A single aspartate, set in a loop, is the only acidic side chain at the site we follow on this target, a bacterial DUF4440 domain-containing protein. Around it lie helix ends, glycines and lysines. The binder is a nanobody, numbered sequentially along its chain rather than by an antibody scheme. All structures and outcomes here are computed predictions about the interface, not measurements.

The target sequence is: MKYLLTIVMLSCLHVAVAQTKDEAAVGRAVESLRKAMIAADKAELSRLTAEKLSYGHSSGKVEDKAAFIQSLVSGQSDFVTIDLTDQTIAVTGGTAIVRHTLSAKSNDGGKPGTVHLHIMLAWSKEGGQWKLAGRQAVKIPQQ

The starting binder is: EVQLVESGGGVVQPGGSLRLSCVASRITYRLTRVAWYRQTPGNQRDWLATIVDGGLTMYADSVKGRFTVSRDNAKNTVYLQMNSLRPEDTALYYCRDLNKRYWGQGTLVTVSS

Folding the sequences together gives this model.
């Protein structure tokens, strides 16, 4: 009885420590992605995204990795600011689901705007690095 | 404070050509990622073309094949070559530094017979 409870408690502690390290790494990757999107930093955007990225907009448009990066680099997608709130991170093995509210000032194609979106991100651990594999945005309903 | 300065606008007949230039107001500010826009009265600015530091270019479908964006790094200048101009190309043309989001004041292009 006591030895079984001790083994279970030690195993739970090791899992909790590994989960916390992965959650922190995913949080850093999300922050790096936020900065890279504002800066339209081609090299960082490429480093942070999986080769088979599926990037869904609130309009229903879906971009692959090349289209996502090109849209930002050209200025057709242009985030002036990005504020992320209510963030949650759930890590299961080599997969992480991140949810947050995105509020942004935009200037897409030189056209000022604002967006308020609920975002889901799917991250995959590839070669010891967390890479964005999927993103979907939906519009926040108005009250 | 840095501003971009466009030049080369003017009046041209349909089918004609113009070359616009874009420079920074401060000689020490290096242009890296620059886009061209145009604006007609009562409308927002429309994106036309982008050039990055390494020379990669991107174009809006409305101008692809007629407009060419280029750069001369020695002169720290970005150009927009506009060929086969049409009356609907009449607009105020702006360049913008996309990294710091600096705008120019615009240069007027009028295409009329």
């Amino acid at each position: 009885m006591k030895y079984l409870l001790t083994i279970v408690m030690l195993s739970c502690l090791h899992v909790a420590v590994a989960q916390t390290k992965d959650e922190a790494a995913v949080g850093r990757a999300v922050e790096s992605l936020r900065k890279a999107m504002i800066a339209a930093d081609k090299a960082e955007l490429s480093r942070l995204t999986a080769e088979k990225l599926s990037y869904g907009h609130s309009s229903g448009k879906v971009e692959d990795k090349a289209a996502f990066i090109q849209s930002l680099v050209s200025g057709q997608s242009d985030f002036v600011t990005i504020d992320l709130t209510d963030q949650t991170i759930a890590v299961t093995g080599g997969t992480a689901i991140v949810r947050h509210t995105l509020s942004a000032k935009s200037n897409d194609g030189g056209k000022p705007g604002t967006v308020h979106l609920h975002i889901m991100l799917a991250w995959s651990k590839e070669g010891g690095q967390w890479k964005l594999a999927g993103r979907q945005a939906v519009k926040i309903p108005q009250q | 404070e840095v501003q971009l300065v466009e030049s080369g606008g003017g009046v041209v007949q349909p089918g004609g050509s113009l070359r616009l230039s874009c420079v920074a107001s401060r000689i020490t500010y290096r242009l890296t990622r620059v886009a061209w826009y145009r604006q007609t009265p009562g409308n927002q600015r429309d994106w036309l073309a982008t050039i990055v530091d390494g020379g990669l270019t991107m174009y809006a479908d409305s101008v692809k094949g007629r407009f060419t964006v280029s750069r001369d790094n020695a002169k720290n200048t970005v150009y927009l070559q506009m060929n086969s101009l049409r009356p609907e190309d009449t607009a105020l043309y702006y360049c913008r530094d996309l990294n710091k989001r600096y705008w120019g004041q615009g240069t007027l292009v009028t295409v009329s017979s």

At the outset, the binder's R101 and R96, both in CDR3, form salt bridges with that aspartate, the target's D78. In CDR1, R33 hydrogen-bonds to the backbone of the target's L72 and V73. The binder's W47, T50 and M58 gather around the target's S74, while its framework residues Y37, Q44 and W103 lie against the target's G109, K111 and G110, respectively.

Each round makes replacements in the parent, meaning the best design so far, and is compared with it.

## Round 1: positions 33 and 101

Should R to N at position 33 and R to S at position 101 be adopted, the target is predicted to be held more weakly. Besides its salt bridge, the parent's R101 hydrogen-bonds to the backbone of the target's F79 and rests against V80. Both new side chains are shorter and uncharged, but the variant has no reliable pose to show what they touch. The parent stays.

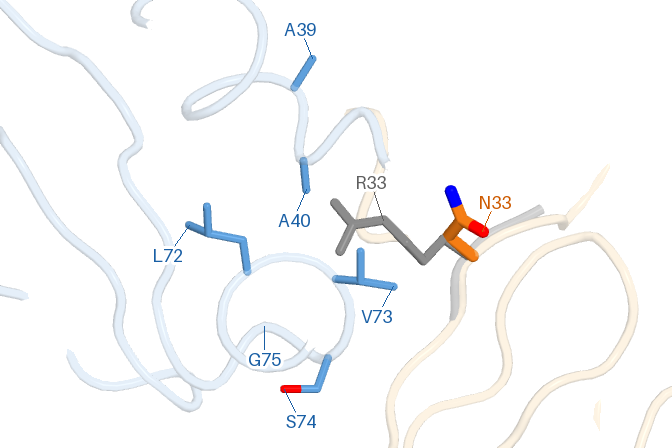
R to N at position 33 is overlaid on the parent's pose near the target's L72 and V73, with the old side chain gray, the new one orange and target residues blue. Here and below, any dashes link polar atoms that lie close in one sampled model; the text follows the consensus of the predictions, so the two can differ.

## Round 2: position 98

For binding to the target, L to I at position 98 is predicted to be detrimental. The parent's L98, in CDR3, only grazes the target's V73, S74 and G75. Isoleucine branches closer to the backbone and might disturb the loop, but the variant cannot be placed confidently, so contacts offer no explanation. We keep leucine.

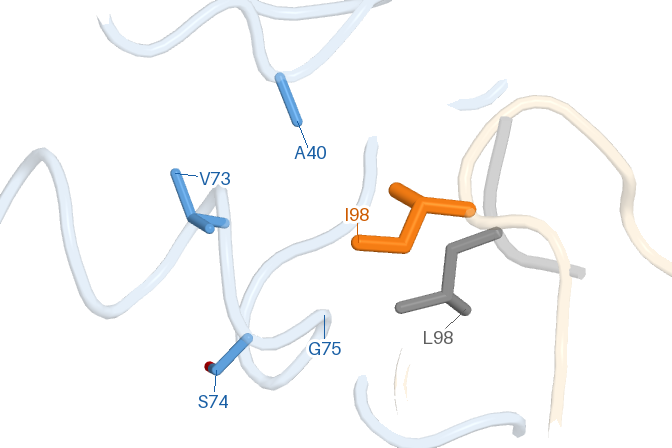
L to I at position 98 is shown beside the target's V73, S74 and G75.

## Round 3: positions 33 and 98

Adding R to Y at position 33 and L to F at position 98 should make predicted binding weaker. Both put rigid rings near the target's V73, and tyrosine lacks the charge arginine brings to the backbone there. Crowding is plausible, though no dependable pose confirms it. Neither replacement is kept.

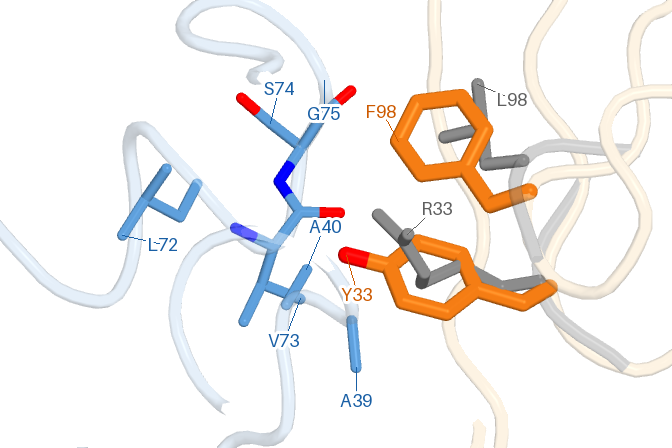
R to Y at position 33 and L to F at position 98 are overlaid on the parent's pose near the target's L72 through G75.

## Round 4: position 101

The variant with R to K at position 101 is predicted to bind less strongly, and its placement is uncertain. Lysine keeps the positive charge, so charge alone seems insufficient. Arginine's broad, flat guanidinium group can donate hydrogen bonds to separate partners, which probably suits the target's adjacent D78 side chain and F79 backbone. R101 stays.

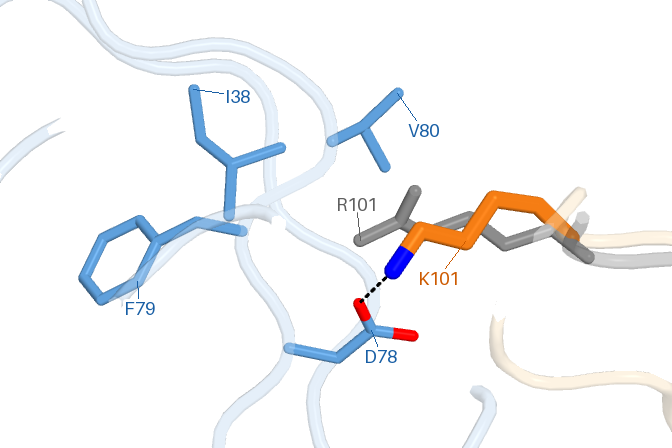
R to K at position 101 is shown with the target's D78, F79 and V80.

## Round 5: positions 98 and 101

With L to Q at position 98 and R to I at position 101, the binder's modelled hold on the target is weaker. Isoleucine cannot form a salt bridge with the target's D78, and glutamine makes a lightly touching position polar. No trustworthy pose emerges, the effects cannot be separated, and both are dropped.

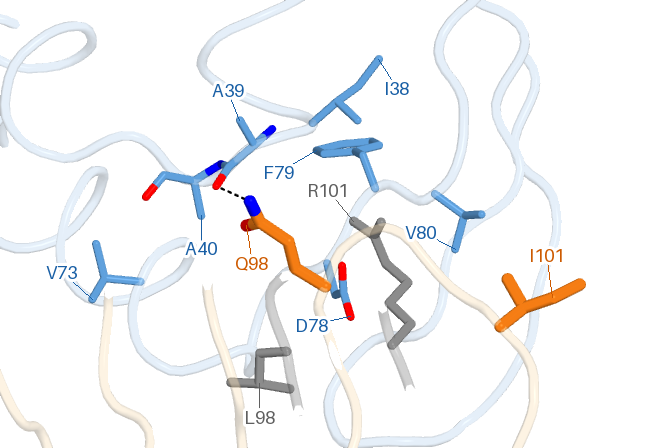
L to Q at position 98 and R to I at position 101 are shown with the target's V73, D78, F79 and V80.

## Round 6: positions 33 and 56

Here is how R to K at position 33 with L to P at position 56 fares: it is predicted to bind the target worse. Lysine changes the group facing the target's L72 and V73 backbone. Proline constrains CDR2 where leucine just brushed the target's K42. With the pose unresolved, either could be responsible, and the parent stands.

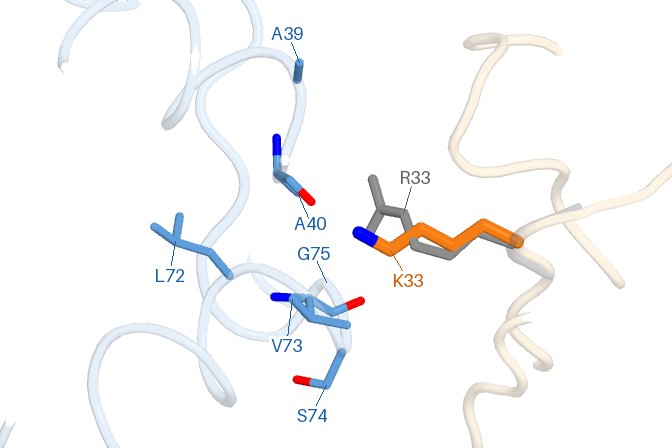
R to K at position 33 is overlaid on the parent's pose near the target's L72 and V73.

## Round 7: positions 33 and 96

Should R to F at position 33 and R to K at position 96 be adopted, we expect a weaker grip. Phenylalanine's side chain cannot donate the hydrogen bonds R33 makes. The parent's R96 engages the target's D78 and N107, and without a reliable pose we cannot tell whether lysine does likewise. Neither goes forward.

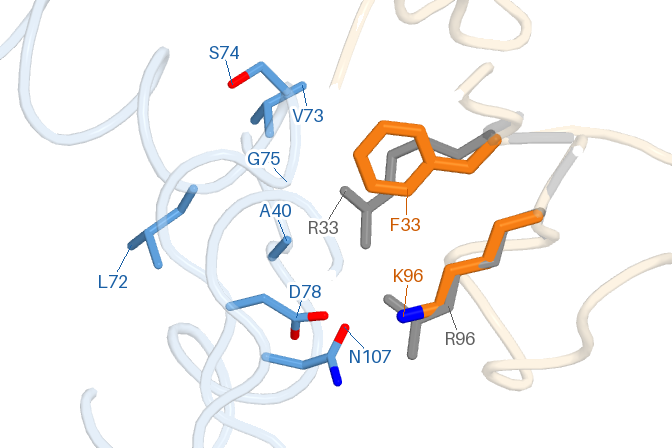
R to F at position 33 and R to K at position 96 are overlaid on the parent's pose with the target's L72, V73, D78 and N107.

## Round 8: positions 52 and 101

For predicted binding, V to L at position 52 together with R to V at position 101 is detrimental. The first lengthens a CDR2 side chain that scarcely reaches the target's V73. The second removes the charge and hydrogen-bond donors facing D78 and F79. The variant finds no convincing pose and is set aside, with neither replacement judged individually.

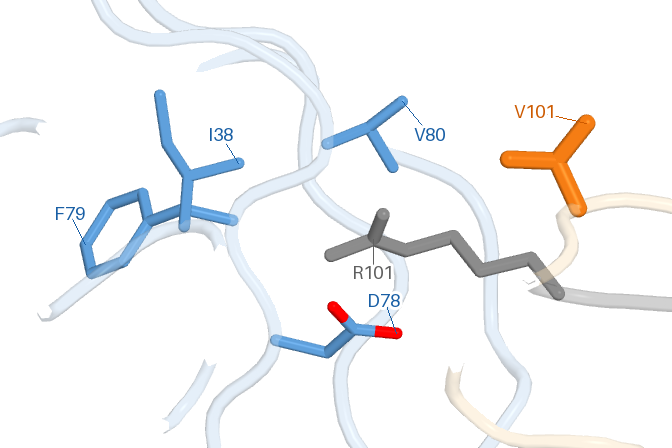
R to V at position 101 is overlaid on the parent's pose beside the target's D78, F79 and V80.

## Round 9: position 33

Adding R to K at position 33 alone should make modelled binding weaker. The pose is again uncertain, but this time one replacement is enough. The target's L72 and V73 lie near a helix end, where backbone carbonyls are often free to accept hydrogen bonds. Arginine's reach and spread of donors may serve them better than lysine's tip. R33 remains.

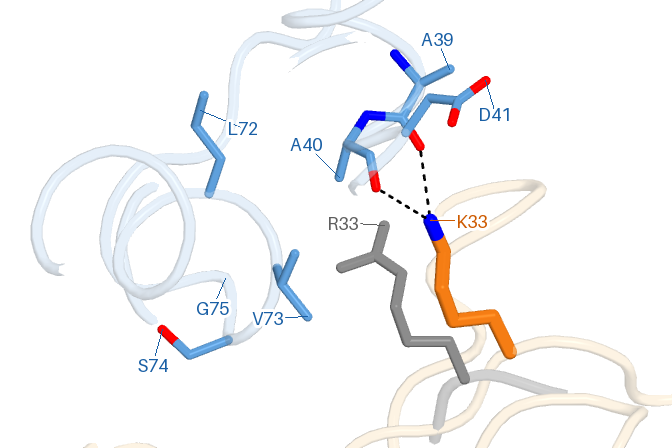
R to K at position 33 is shown near the target's L72, V73 and S74.

## Round 10: positions 56 and 96

The variant with L to E at position 56 and R to T at position 96 is predicted to bind far more strongly. Where leucine made only glancing contact with the target's K42, E56 lies against it and forms a salt bridge. T96 has no persistent target contact, so R96's bonds to D78 and N107 are gone.

Elsewhere, the binder's Y37 gains a hydrogen bond to the target's G75 backbone, W103 gains contact with G109, and Q44 leaves K111. The new charge pair is an attractive explanation, but removing R96 may also let the framework settle differently, and this round cannot divide the credit. The variant becomes the parent.

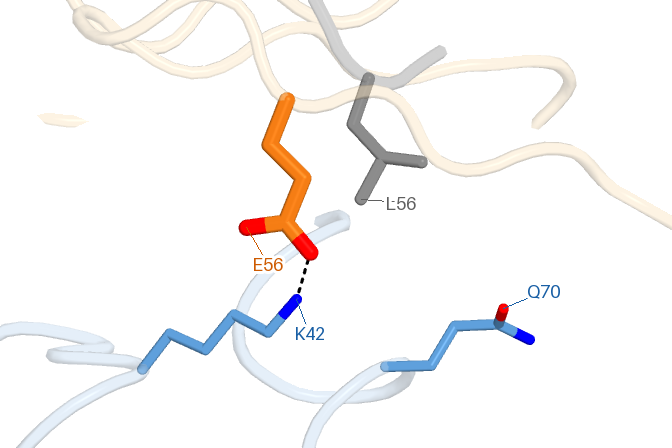
L to E at position 56 is shown with the target's K42 and Q70.

## Round 11: position 52

With V to L at position 52, the binder's predicted hold is stronger. Leucine, a carbon longer, packs against the target's V73, which valine hardly reached, probably burying more nonpolar surface. This replacement was also in round 8, on an earlier parent and alongside the loss of R101, so a poor pair need not condemn both members. L52 joins the parent.

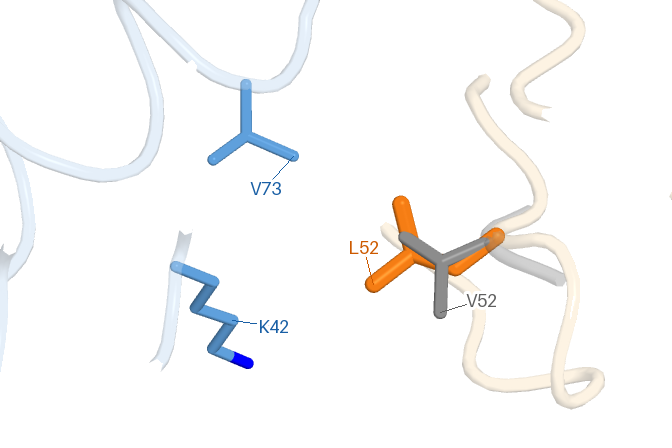
V to L at position 52 is shown with the target's V73 and K42.

## Round 12: positions 56 and 58

Here is how E to Q at position 56 with M to Y at position 58 fares: predicted binding is worse. Glutamine still lies against the target's K42 but, being neutral, loses the salt bridge. Tyrosine, in CDR2, keeps methionine's contact with V73 and also reaches K42. That extra packing apparently does not compensate, although tyrosine's own effect is unknown. The parent is unchanged.

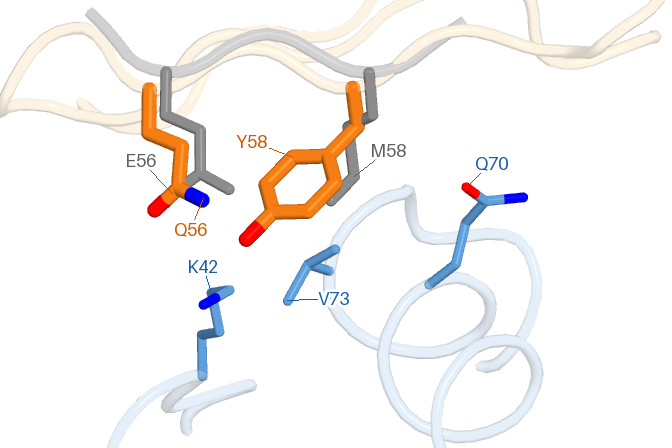
E to Q at position 56 and M to Y at position 58 are shown with the target's K42, Q70 and V73.

## Round 13: positions 56 and 99

Should E to L at position 56 and N to K at position 99 be adopted, the target is predicted to be held far more weakly. Leucine keeps contact with the target's K42 but no salt bridge. In CDR3, N99 skimmed the target's A39, whereas K99 finds no lasting partner. The binder's R33 also loses its hydrogen bond to V73, and R101 trades packing on N107 for packing on D78. Both replacements are discarded.

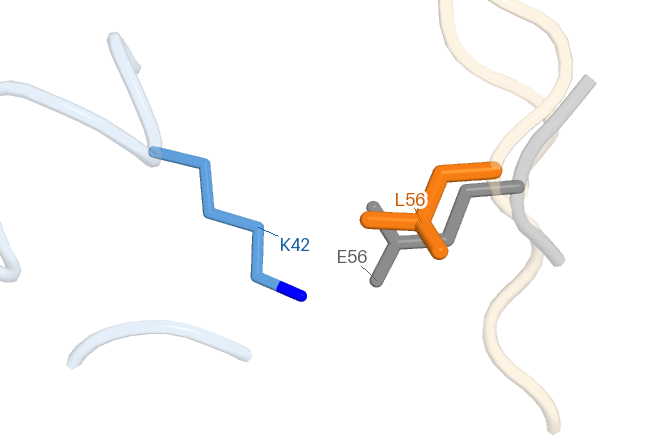
E to L at position 56 is shown beside the target's K42.

## Round 14: position 56

For binding to the target, E to L at position 56 alone is computed to be detrimental. Packing against the target's K42 survives while the salt bridge goes, which supports a real contribution from glutamate's charge. The drop is smaller than in round 13, suggesting that K99 carried a cost of its own there. E56 stays.

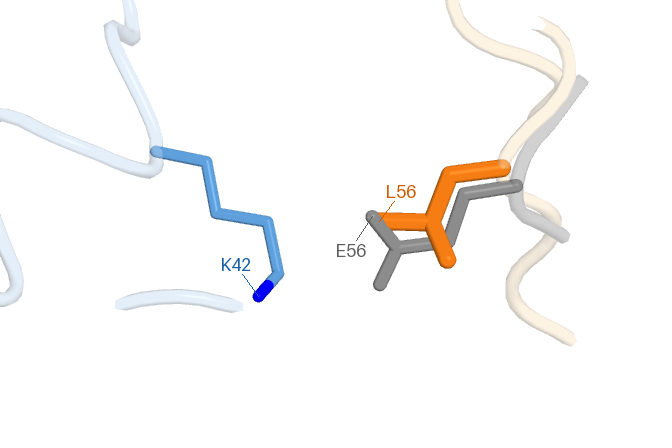
E to L at position 56 is shown against the target's K42.

## Round 15: position 50

Adding T to P at position 50 should make predicted binding much weaker. Both side chains touch the target's S74, so the local contact explains little. The changes lie elsewhere: the binder's Y37 loses its hydrogen bond to G75, W47 leaves S74, and E56 stops packing on K42.

New contacts, from the binder's R33 to the target's A39 backbone, Y37 to G110 and Q44 to K111, do not make up for this. Proline lacks a backbone NH and restricts the chain, so it may distort the base of CDR2 and shift the interface. We keep threonine.

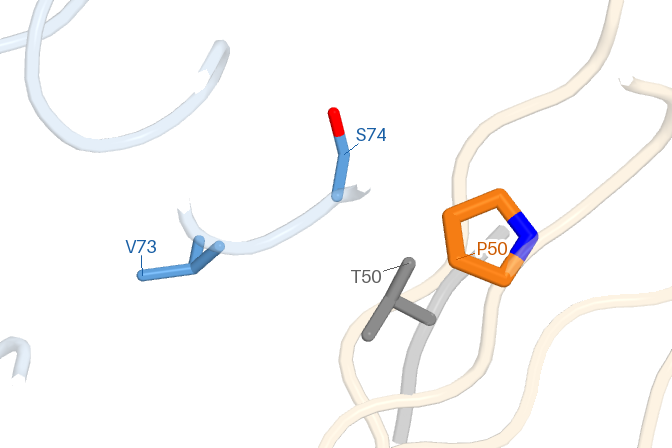
T to P at position 50 is shown beside the target's V73 and S74.

## Round 16: positions 58 and 101

The variant with M to L at position 58 and R to K at position 101 is predicted to bind far less strongly. L58 touches the target's Q70 and S74 as well as V73. K101 keeps the salt bridge to D78 but loses the hydrogen bond to F79 and the packing on V80 and N107. Together with round 4, this points to lysine as a likely cause, though leucine may contribute. Neither is carried forward.

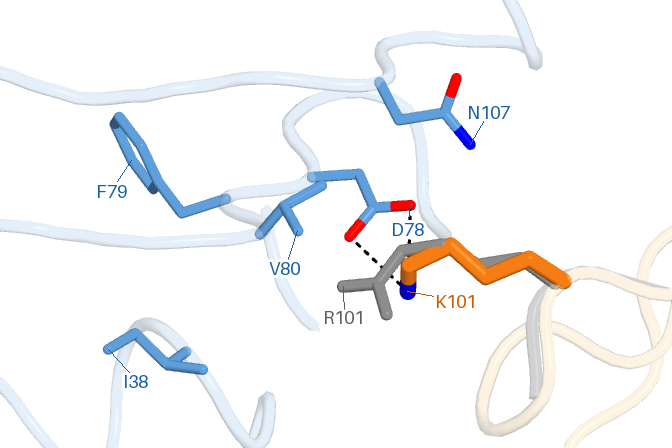
R to K at position 101 is shown with the target's D78, F79, V80 and N107.

## Round 17: positions 33 and 56

With R to G at position 33 and E to W at position 56, the binder's expected hold is far weaker, and no credible pose appears. Glycine removes the side chain that bonds to the target's V73 backbone, while tryptophan puts a bulky, neutral ring in place of K42's charge partner. Both losses probably matter, and the parent stays.

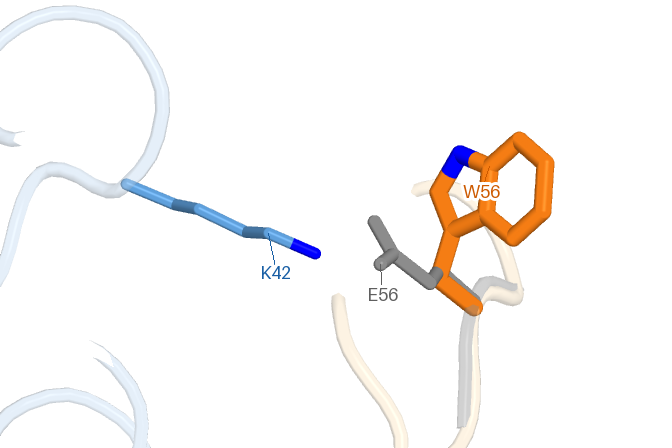
E to W at position 56 is overlaid on the parent's pose beside the target's K42.

## What this target wants

The best design is the one from round 11, carrying L to E at position 56, R to T at position 96 and V to L at position 52. It is predicted to bind far better than the start, with moderate confidence in its modelled interface.

Its sequence is: EVQLVESGGGVVQPGGSLRLSCVASRITYRLTRVAWYRQTPGNQRDWLATILDGGETMYADSVKGRFTVSRDNAKNTVYLQMNSLRPEDTALYYCTDLNKRYWGQGTLVTVSS

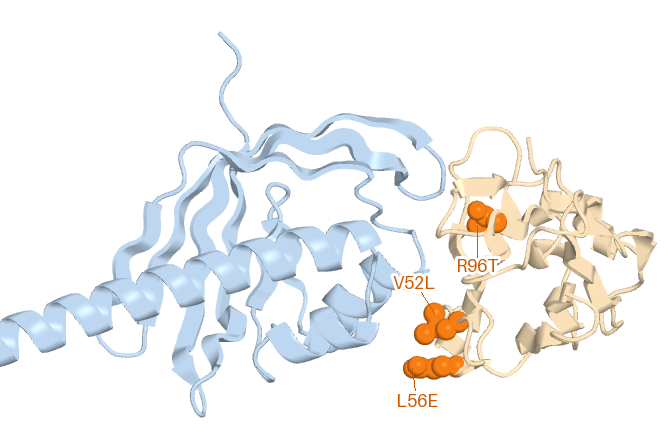
The whole final complex is shown with the target pale blue, the binder pale orange and the side chains that differ from the start as orange spheres.

The predictions favor arginine at binder position 101, where it engages the target's D78, F79, V80 and N107, and at position 33, facing the V73 backbone. Lysine falls short at both. They favor glutamate at 56 opposite the target's K42, and leucine over valine at 52 against V73. Position 96 needs no salt bridge to D78 in this design, although threonine there is never tested alone.

The binder's T50, M58 and L98 cover the target's V73 to G75. Its framework aromatics Y37, W47 and W103, never varied here, meet the stretch from S74 to Q76 and the loop at G109 and G110. The predictions advise against proline at 50, isoleucine at 98, a neutral side chain at 56 and probably lysine at 99. Overall, they favor side chains that match this surface in both charge and shape.